Changing an antibody against a Pseudoalteromonas single-stranded DNA-binding protein

The target was single-stranded DNA-binding protein from Pseudoalteromonas: MQQLIIEIVKGHENPMPRTVNKGKENERVVYDQKAYAHFGGAFPQEFRLSHDDHNNAYPVGKYTLALESFGIGRWGDLEINGRQMKLVPASQELLKAV

The starting antibody Fv, numbered sequentially along each chain: VH: QVQLVQSGAEVKKPGSSVKVSCKASGYLLSFGTLHWVRQAPGQGLEWIGYIFSVLGITEYNQKFKDKATITADESTNTAYMELSSLRSEDTAVYYCARTGGDDHYWGQGTLVTVSS VL: DIQMTQSPSTLSASVGDRVTITCSASSSVSYLHWYQQKPGKAPKLLIYTASNLYSGVPARFSGSGSGTEFTLTISSLQPDDFATYYCHQATVLPHTFGQGTKVEVK

In silico complex, binder last:
């Protein structure tokens, strides 16, 4: 079983604000951090990691998904919940096995 | 911005196979569940199966377990469904559909026609 | 497998009518969704988990029910609403759909 490695890259770690629900009653600002998912190809795949508070941004490093990141969504399907996504530092043993 | 774009229509002879692709953009395919659903001409919707590729999970409707093979290539953000031993009864539009978070999207459909 | 039975199969209606479509499941379901489909197009989600309106769907659409009996209601039918409607259970494998309800011009 291959575990997904997520990387926060130096120079790209700073969260950027984005307004959601603009013009609506539940309008708010979230903070997006660039993250890179390693699937074993030549290049990782970029995705957006969103935070409610810019102080929640992850420092540069390599991570795995905590179990809390998986769940059954509103549709009845398995998902990685982007709003509840929780990263933990990858162990050296895990990085060697990849 | 989020899209699922499927491969083009196919005309196939009985006994052959076909592989339909479903390319995602605007989000990572592997972070949600991707379903395949078919609709024969003038008929309703029929669920084929799903893939949740990050955990290596595939599930099939028993009716299709010897007919359909669902795979994904995370590096190209593309899902595939291969249909084998095609028969005229397999003539249908085949859809991919993806769920995750607040999102629920369908591909545009791929018509597969099986005729002699 | 959970059998999903829609009623009616076909419904003739006029603009402005209140339209009600029912979906009956052979056993209890927790994830029940409603879709609209027009000819040549992919289905579009209207209602998820029985009663929740999907983003961008007009407020005239509503869903209700639980357990084995579910209802989709269009409070005042518009010209854009002539289409086929499907219920979908995503509670147990295999997922199953109702046979569809075609809403057509009276």
């Amino acid at each position: 079983m291959q575990q997904l490695i997520i990387e926060i890259v130096k120079g790209h770690e700073n969260p950027m604000p984005r307004t959601v629900n603009k013009g609506k009653e539940n309008e708010r600002v979230v903070y997006d951090q660039k993250a890179y998912a390693h699937f074993g190809g030549a290049f990782p795949q970029e995705f957006r990691l969103s935070h409610d508070d810019h102080n929640n941004a992850y420092p540069v490093g390599k991570y795995t998904l905590a179990l809390e990141s998986f769940g059954i969504g509103r549709w009845g399907d398995l998902e990685i919940n982007g709003r509840q996504m929780k990263l933990v530092p990858a162990s050296q043993e895990l990085l060697k096995a990849v | 911005q989020v899209q699922l774009v499927q491969s083009g229509a196919e005309v196939k002879k009985p006994g052959s196979s076909v592989k339909v692709s479903c390319k995602a953009s605007g989000y990572l395919l592997s972070f949600g569940t991707l379903h395949w659903v078919r609709q024969a001409p003038g008929q309703g919707l029929e669920w084929i199966g799903y893939i949740f590729s990050v955990l290596g999970i595939t599930e099939y409707n028993q009716k299709f377990k010897d007919k359909a093979t669902i795979t994904a290539d995370e590096s190209t953000n593309t899902a595939y469904m291969e249909l084998s031993s095609l028969r005229s009864e397999d003539t249908a539009v085949y859809y991919c559909a993806r769920t995750g978070g607040d999102d629920h999207y369908w591909g545009q459909g791929t018509l597969v026609t099986v005729s002699s | 497998d959970i059998q999903m039975t829609q009623s009616p199969s076909t419904l003739s209606a006029s603009v402005g009518d209140r339209v009600t479509i029912t979906c009956s499941a052979s056993s209890s379901v927790s994830y029940l969704h409603w879709y609209q489909q027009k000819p040549g197009k992919a289905p579009k989600l209207l209602i998820y988990t029985a009663s929740n309106l999907y983003s961008g769907v007009p407020a005239r659409f509503s869903g209700s029910g639980s357990g084995t009996e579910f209802t989709l209601t269009i409070s005042s039918l518009q010209p854009d609403d002539f289409a086929t409607y499907y219920c979908h259970q995503a509670t147990v494998l295999p997922h199953t759909f109702g046979q569809g309800t075609k809403v057509e011009v009276k």

All structures and binding outcomes here were computed, and none was measured in an assay.

The first mutant combined heavy-chain Phe52Val and Asp103Ile. Phe52 lay against target Phe70, Leu78 and Glu79, while Asp103 only grazed target Trp75. The mutant was predicted to bind far less tightly than the parent, the starting design. No reliable pose emerged, but valine may have been too short to cover the ring's hydrophobic patch.

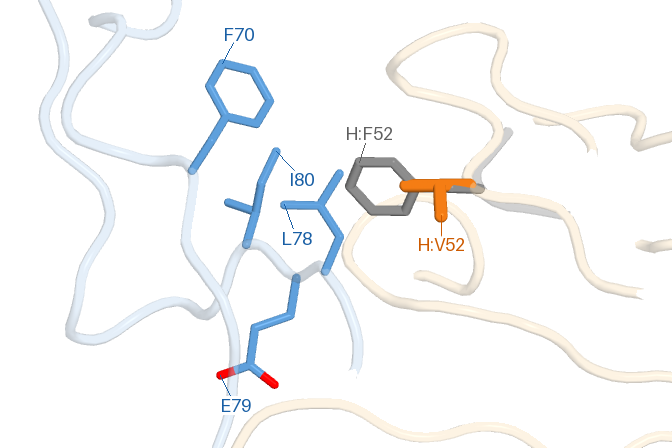
Heavy-chain Phe52Val near target Phe70, Leu78, Glu79 and Ile80, with the old side chain gray, the new one orange and target residues blue. Only one of the repeated predictions is pictured each time, with dashes for its possible hydrogen bonds; the discussion ignores those that don't recur across predictions.

Next came heavy-chain Gly32Thr, Val54Tyr, Gly100Lys and Asp102Tyr. Val54 touched target Ile80, Asp102 formed a salt bridge with target Arg74, and both glycines skimmed the target near Glu79. The prediction placed this mutant far below the parent. It could not be positioned with confidence, perhaps because every change added bulk and one removed the salt bridge's charge.

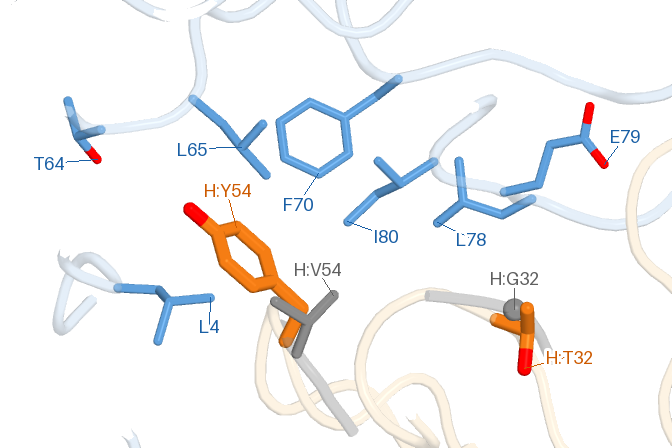
Heavy-chain Val54Tyr and Gly32Thr near target Leu4, Phe70, Leu78 and Ile80.

Heavy-chain Leu28Asp was paired with Ile57Val. Leu28 rested on target Gln45 and Phe47, and Ile57 brushed target Leu78. This variant was expected to bind much more weakly than the parent. Its pose was uncertain, though a charged carboxylate would plausibly be a poor neighbor for the Phe47 ring.

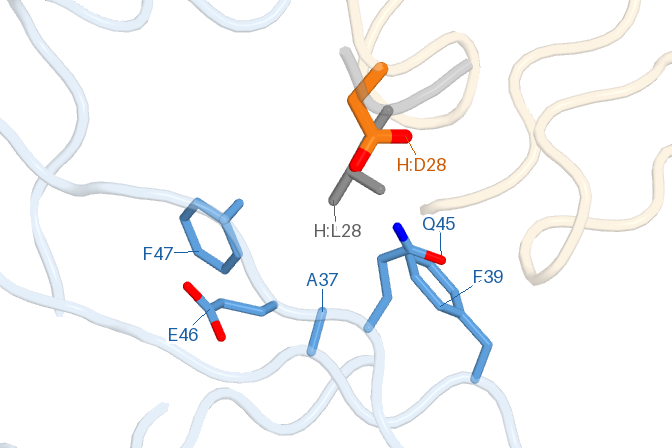
Heavy-chain Leu28Asp near target Gln45 and Phe47.

Another mutant joined heavy-chain Val54Phe and His104Ala to light-chain His33Tyr and His95Arg. Val54 touched target Ile80, His104 and His33 flanked target Trp75, with His33 hydrogen-bonding to its backbone, and His95 barely reached target Asp77. The mutant showed a predicted loss in affinity. Phe54 extended to target Leu4, Leu65 and Phe70, Tyr33 kept the histidine's contacts, and Arg95 formed a salt bridge with Asp77. Ala104 lost hold of Trp75, a possible cost, but the contacts did not clearly explain the decline.

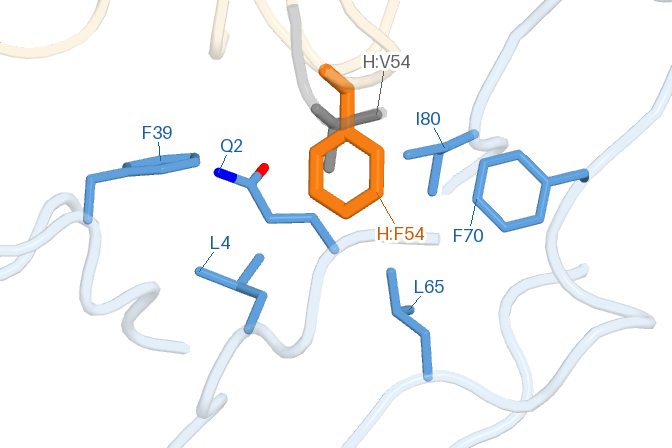
Heavy-chain Val54Phe among target Leu4, Leu65, Phe70 and Ile80.

Heavy-chain Ser30Gln and Val54Gln replaced residues that met target Phe39 and Ile80, respectively. The predicted outcome was a large loss of affinity. There was no dependable pose, but two polar amides probably suited this greasy surface badly.

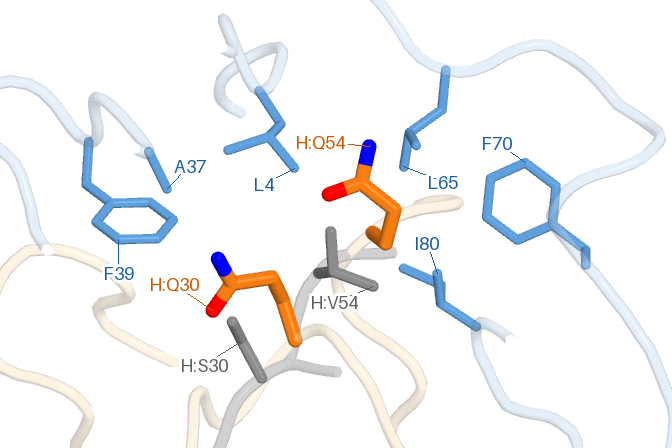
Heavy-chain Val54Gln and Ser30Gln near target Leu4, Phe39 and Ile80.

Heavy-chain Leu28Ile, Gly101Arg and Asp102Ile came with light-chain Ala90Val. Leu28 touched target Gln45 and Phe47, the Gly101 backbone hydrogen-bonded to target Trp75 and Glu79, Asp102 paired with target Arg74, and Ala90 grazed target Trp75 and Gly76. Computed affinity was lower than the parent's. Ile28 added target Phe39 and Val90 settled against Gly76, but the bonds from positions 101 and 102 vanished, as did one from heavy-chain Ser75 to Gln45. Those polar losses likely outweighed the extra packing.

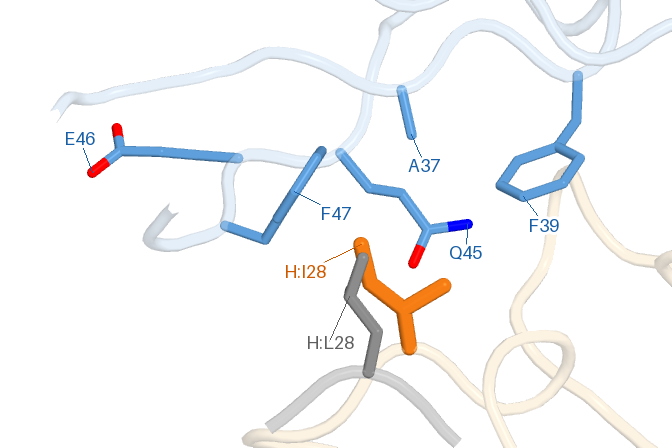
Heavy-chain Leu28Ile beside target Phe39, Gln45 and Phe47.

Heavy-chain Ser30Ile was combined with light-chain His95Arg. Ser30 sat against target Phe39, and His95 hardly touched target Asp77. The mutant was predicted to bind more tightly and became the parent. Ile30 reached both Phe39 and target Leu4, which heavy-chain Phe31 released. Arg95 formed a salt bridge with Asp77 and a hydrogen bond to the backbone of target Gly76. Either the hydrophobic fit or the charge pairing could have supplied the gain.

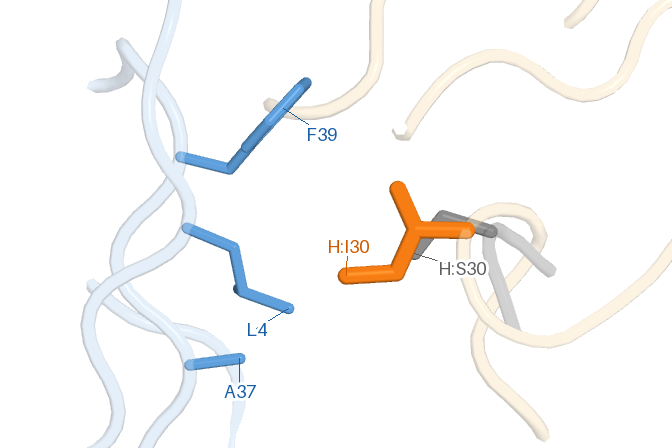
Heavy-chain Ser30Ile near target Leu4, Ala37 and Phe39.

Heavy-chain Val54Gln was then tried with light-chain Tyr31Ser. In this parent, Val54 touched target Leu4 and Ile80, and Tyr31 spread across target Ile72, Arg74, Trp75 and Gly76. The prediction put the mutant far beneath the parent. Gln54 kept valine's contacts and added target Phe70, but Ser31 only skimmed Trp75 and Gly76. Losing the broad ring and placing an amide among hydrophobic residues may both have hurt.

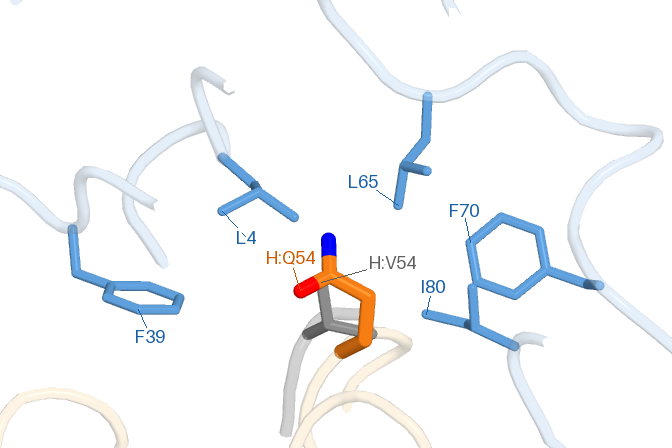
Heavy-chain Val54Gln among target Leu4, Phe70 and Ile80.

Heavy-chain Phe52Asn and light-chain Tyr48His came next. Phe52 covered target Phe70, Leu78 and Glu79, while Tyr48 lay against target Arg74 and Trp75 and hydrogen-bonded to the arginine. This variant was expected to bind far less tightly. Asn52 barely met Leu78, His48 kept the packing without the hydrogen bond, and heavy-chain Asp102 lost its salt bridge to Arg74. New contacts from heavy-chain Val54, Leu55 and Glu74 apparently could not compensate.

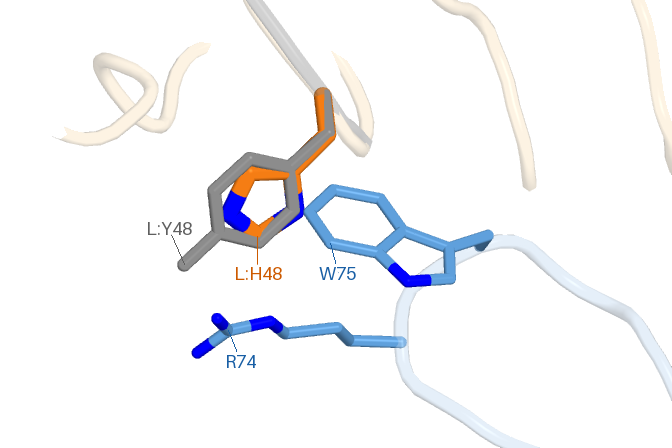
Light-chain Tyr48His beside target Arg74 and Trp75, with the old binder laid onto the new pose.

Heavy-chain Leu28Phe accompanied light-chain Arg95Gln. Leu28 touched target Gln45 and Phe47, and Arg95 held target Asp77 and the Gly76 backbone. The mutant showed a steep drop in modelled affinity. Phe28 retained leucine's contacts and added target Glu46, whereas Gln95 kept only a hydrogen bond to Asp77. The lost charge pair was a likely cause, though the larger ring could also have contributed.

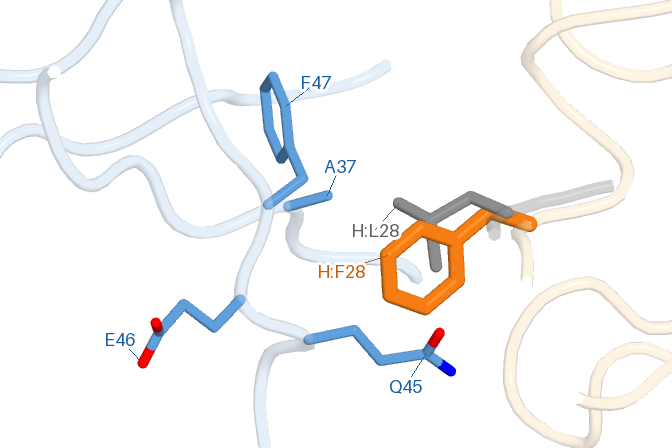
Heavy-chain Leu28Phe beside target Gln45, Glu46 and Phe47.

Heavy-chain Leu55Pro was paired with Thr99Asn. Leu55 leaned on target Phe70, while Thr99 touched target Trp75 and hydrogen-bonded to target Asp77. The predicted outcome was a gain of affinity, and this mutant became the parent. Both new residues kept the old contacts, but others in the heavy chain shifted. Phe52 gained target Ile80, Ser53 gained target Phe39, and Val54 gained Phe70. Meanwhile Ile30 left target Leu4, and Phe31 lost target Met85 and its backbone bond to Ile80. Proline may have reshaped its loop favorably, though the contacts gave no clear answer.

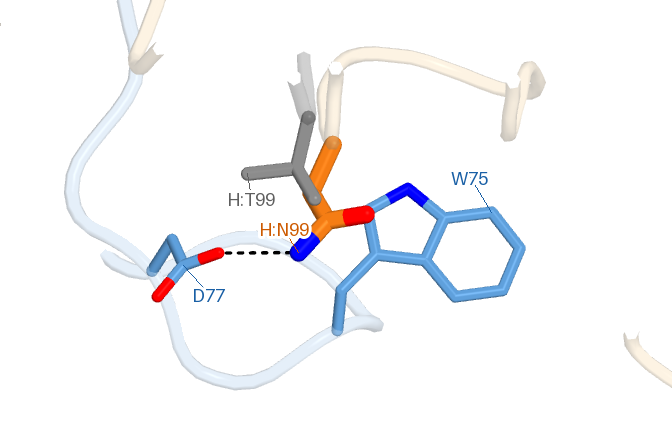
Heavy-chain Thr99Asn beside target Trp75 and Asp77.

Heavy-chain Phe31Val and Val54Tyr followed. Phe31 rested on target Phe47 and Ile80, and Val54 on target Leu4, Phe70 and Ile80. Computed affinity was far lower than the parent's. With no trustworthy pose, one could only infer that valine left a gap or that tyrosine crowded the patch.

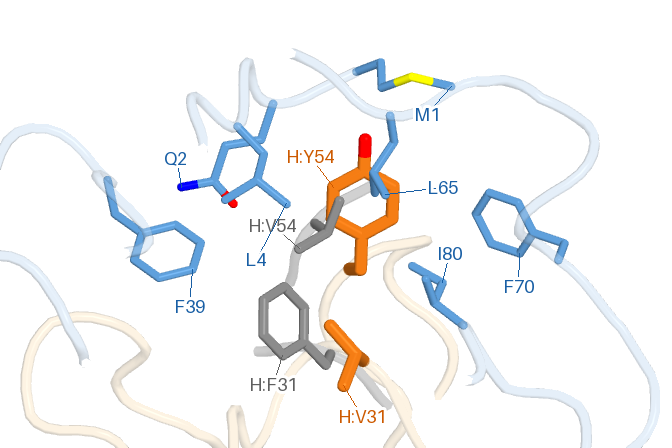
Heavy-chain Val54Tyr and Phe31Val near target Leu4, Phe70 and Ile80.

Heavy-chain Ile30Thr and Ser53Phe were combined with light-chain Tyr54Val and Ala90Val. Ile30 and Ser53 both met target Phe39, Tyr54 lay against target Trp75, and Ala90 brushed Trp75 and target Gly76. The mutant was predicted to bind much more weakly. Its placement was unresolved, but it may have disturbed the packing around both Phe39 and Trp75.

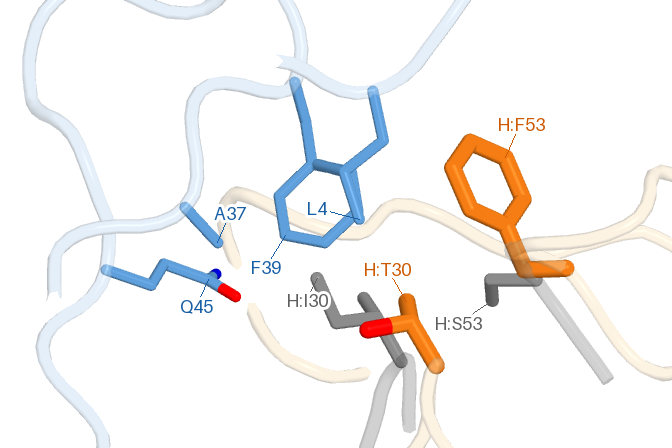
Heavy-chain Ile30Thr and Ser53Phe near target Leu4 and Phe39.

Light-chain Tyr31Glu and Arg95Thr replaced the ring spanning target Ile72 and Arg74 through Gly76, and the arginine bonded to target Gly76 and Asp77. The prediction ranked this mutant far below the parent. No convincing pose was found. Removing a positive charge and adding a negative one near Asp77 was probably unfavorable, as was losing the ring.

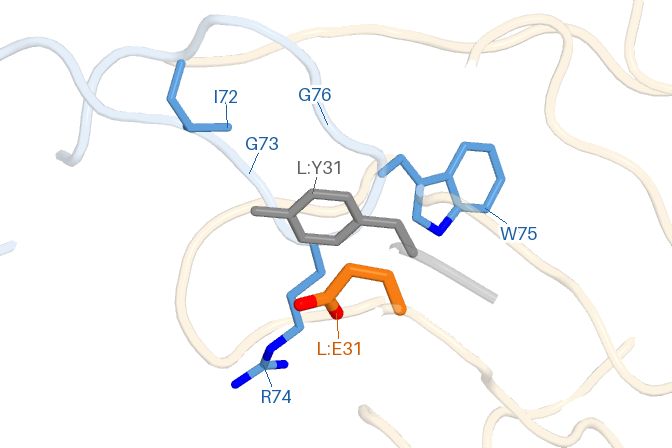
Light-chain Tyr31Glu near target Ile72, Arg74, Trp75 and Gly76.

Heavy-chain Thr58Ile and His104Val came with light-chain Ala90Gly and Leu93Tyr. Ala90 grazed target Trp75 and Gly76, and the other three had no stable target contact in this parent. This variant was expected to bind more tightly and was carried forward. Val104 nestled against Trp75, and Tyr93 hydrogen-bonded to target Asp77. Ile58 stayed clear of the target, Gly90 still only grazed it, and heavy-chain Val54 released target Phe70. The new contacts plausibly helped, though no change was tested alone.

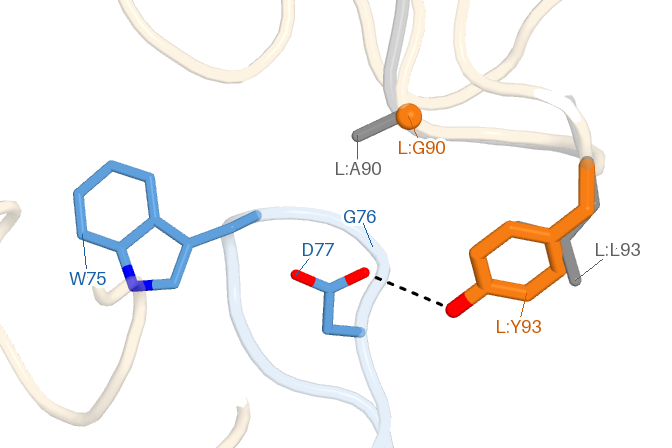
Light-chain Ala90Gly and Leu93Tyr near target Trp75, Gly76 and Asp77.

That mutant was the best overall, with a confidently modelled interface and far stronger predicted binding than the start. It carried heavy-chain Ser30Ile, Leu55Pro, Thr58Ile, Thr99Asn and His104Val, plus light-chain Ala90Gly, Leu93Tyr and His95Arg.

Its sequence was: VH: QVQLVQSGAEVKKPGSSVKVSCKASGYLLIFGTLHWVRQAPGQGLEWIGYIFSVPGIIEYNQKFKDKATITADESTNTAYMELSSLRSEDTAVYYCARNGGDDVYWGQGTLVTVSS VL: DIQMTQSPSTLSASVGDRVTITCSASSSVSYLHWYQQKPGKAPKLLIYTASNLYSGVPARFSGSGSGTEFTLTISSLQPDDFATYYCHQGTVYPRTFGQGTKVEVK

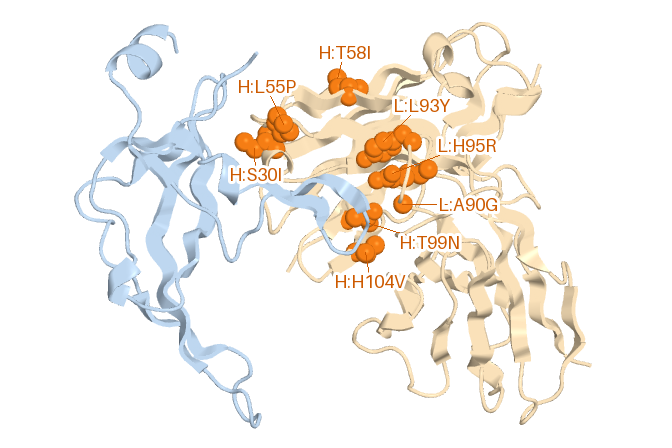
The final complex, with the target pale blue, the binder pale orange and side chains that differ from the start as orange spheres.

The predictions favored a binder that served two parts of this target, although changes always came in groups, leaving each position's role an inference. The hydrophobic surface of target Leu4, Phe39, Phe47, Phe70, Leu78 and Ile80 suited heavy-chain aromatics at 31 and 52 and nonpolar Leu28, Ile30, Val54 and Pro55. Mutants that shrank those rings, put polar groups at 28 or 30, or made 54 larger or polar all fared worse.

The target stretch from Arg74 to Asp77 called for matched charges and close packing. Target Arg74 paired with heavy-chain Asp102 and light-chain Tyr48. Target Trp75 was enclosed by light-chain Tyr31, His33, Leu45, Tyr48 and Tyr54 and heavy-chain Val104, with heavy-chain Gly101 supplying a backbone bond. Target Asp77 took a positive charge from light-chain Arg95 and hydrogen bonds from light-chain Tyr93 and heavy-chain His35 and Asn99. The predictions favored keeping both salt bridges and the tyrosines, and avoiding bulk in place of heavy-chain Gly100 and Gly101.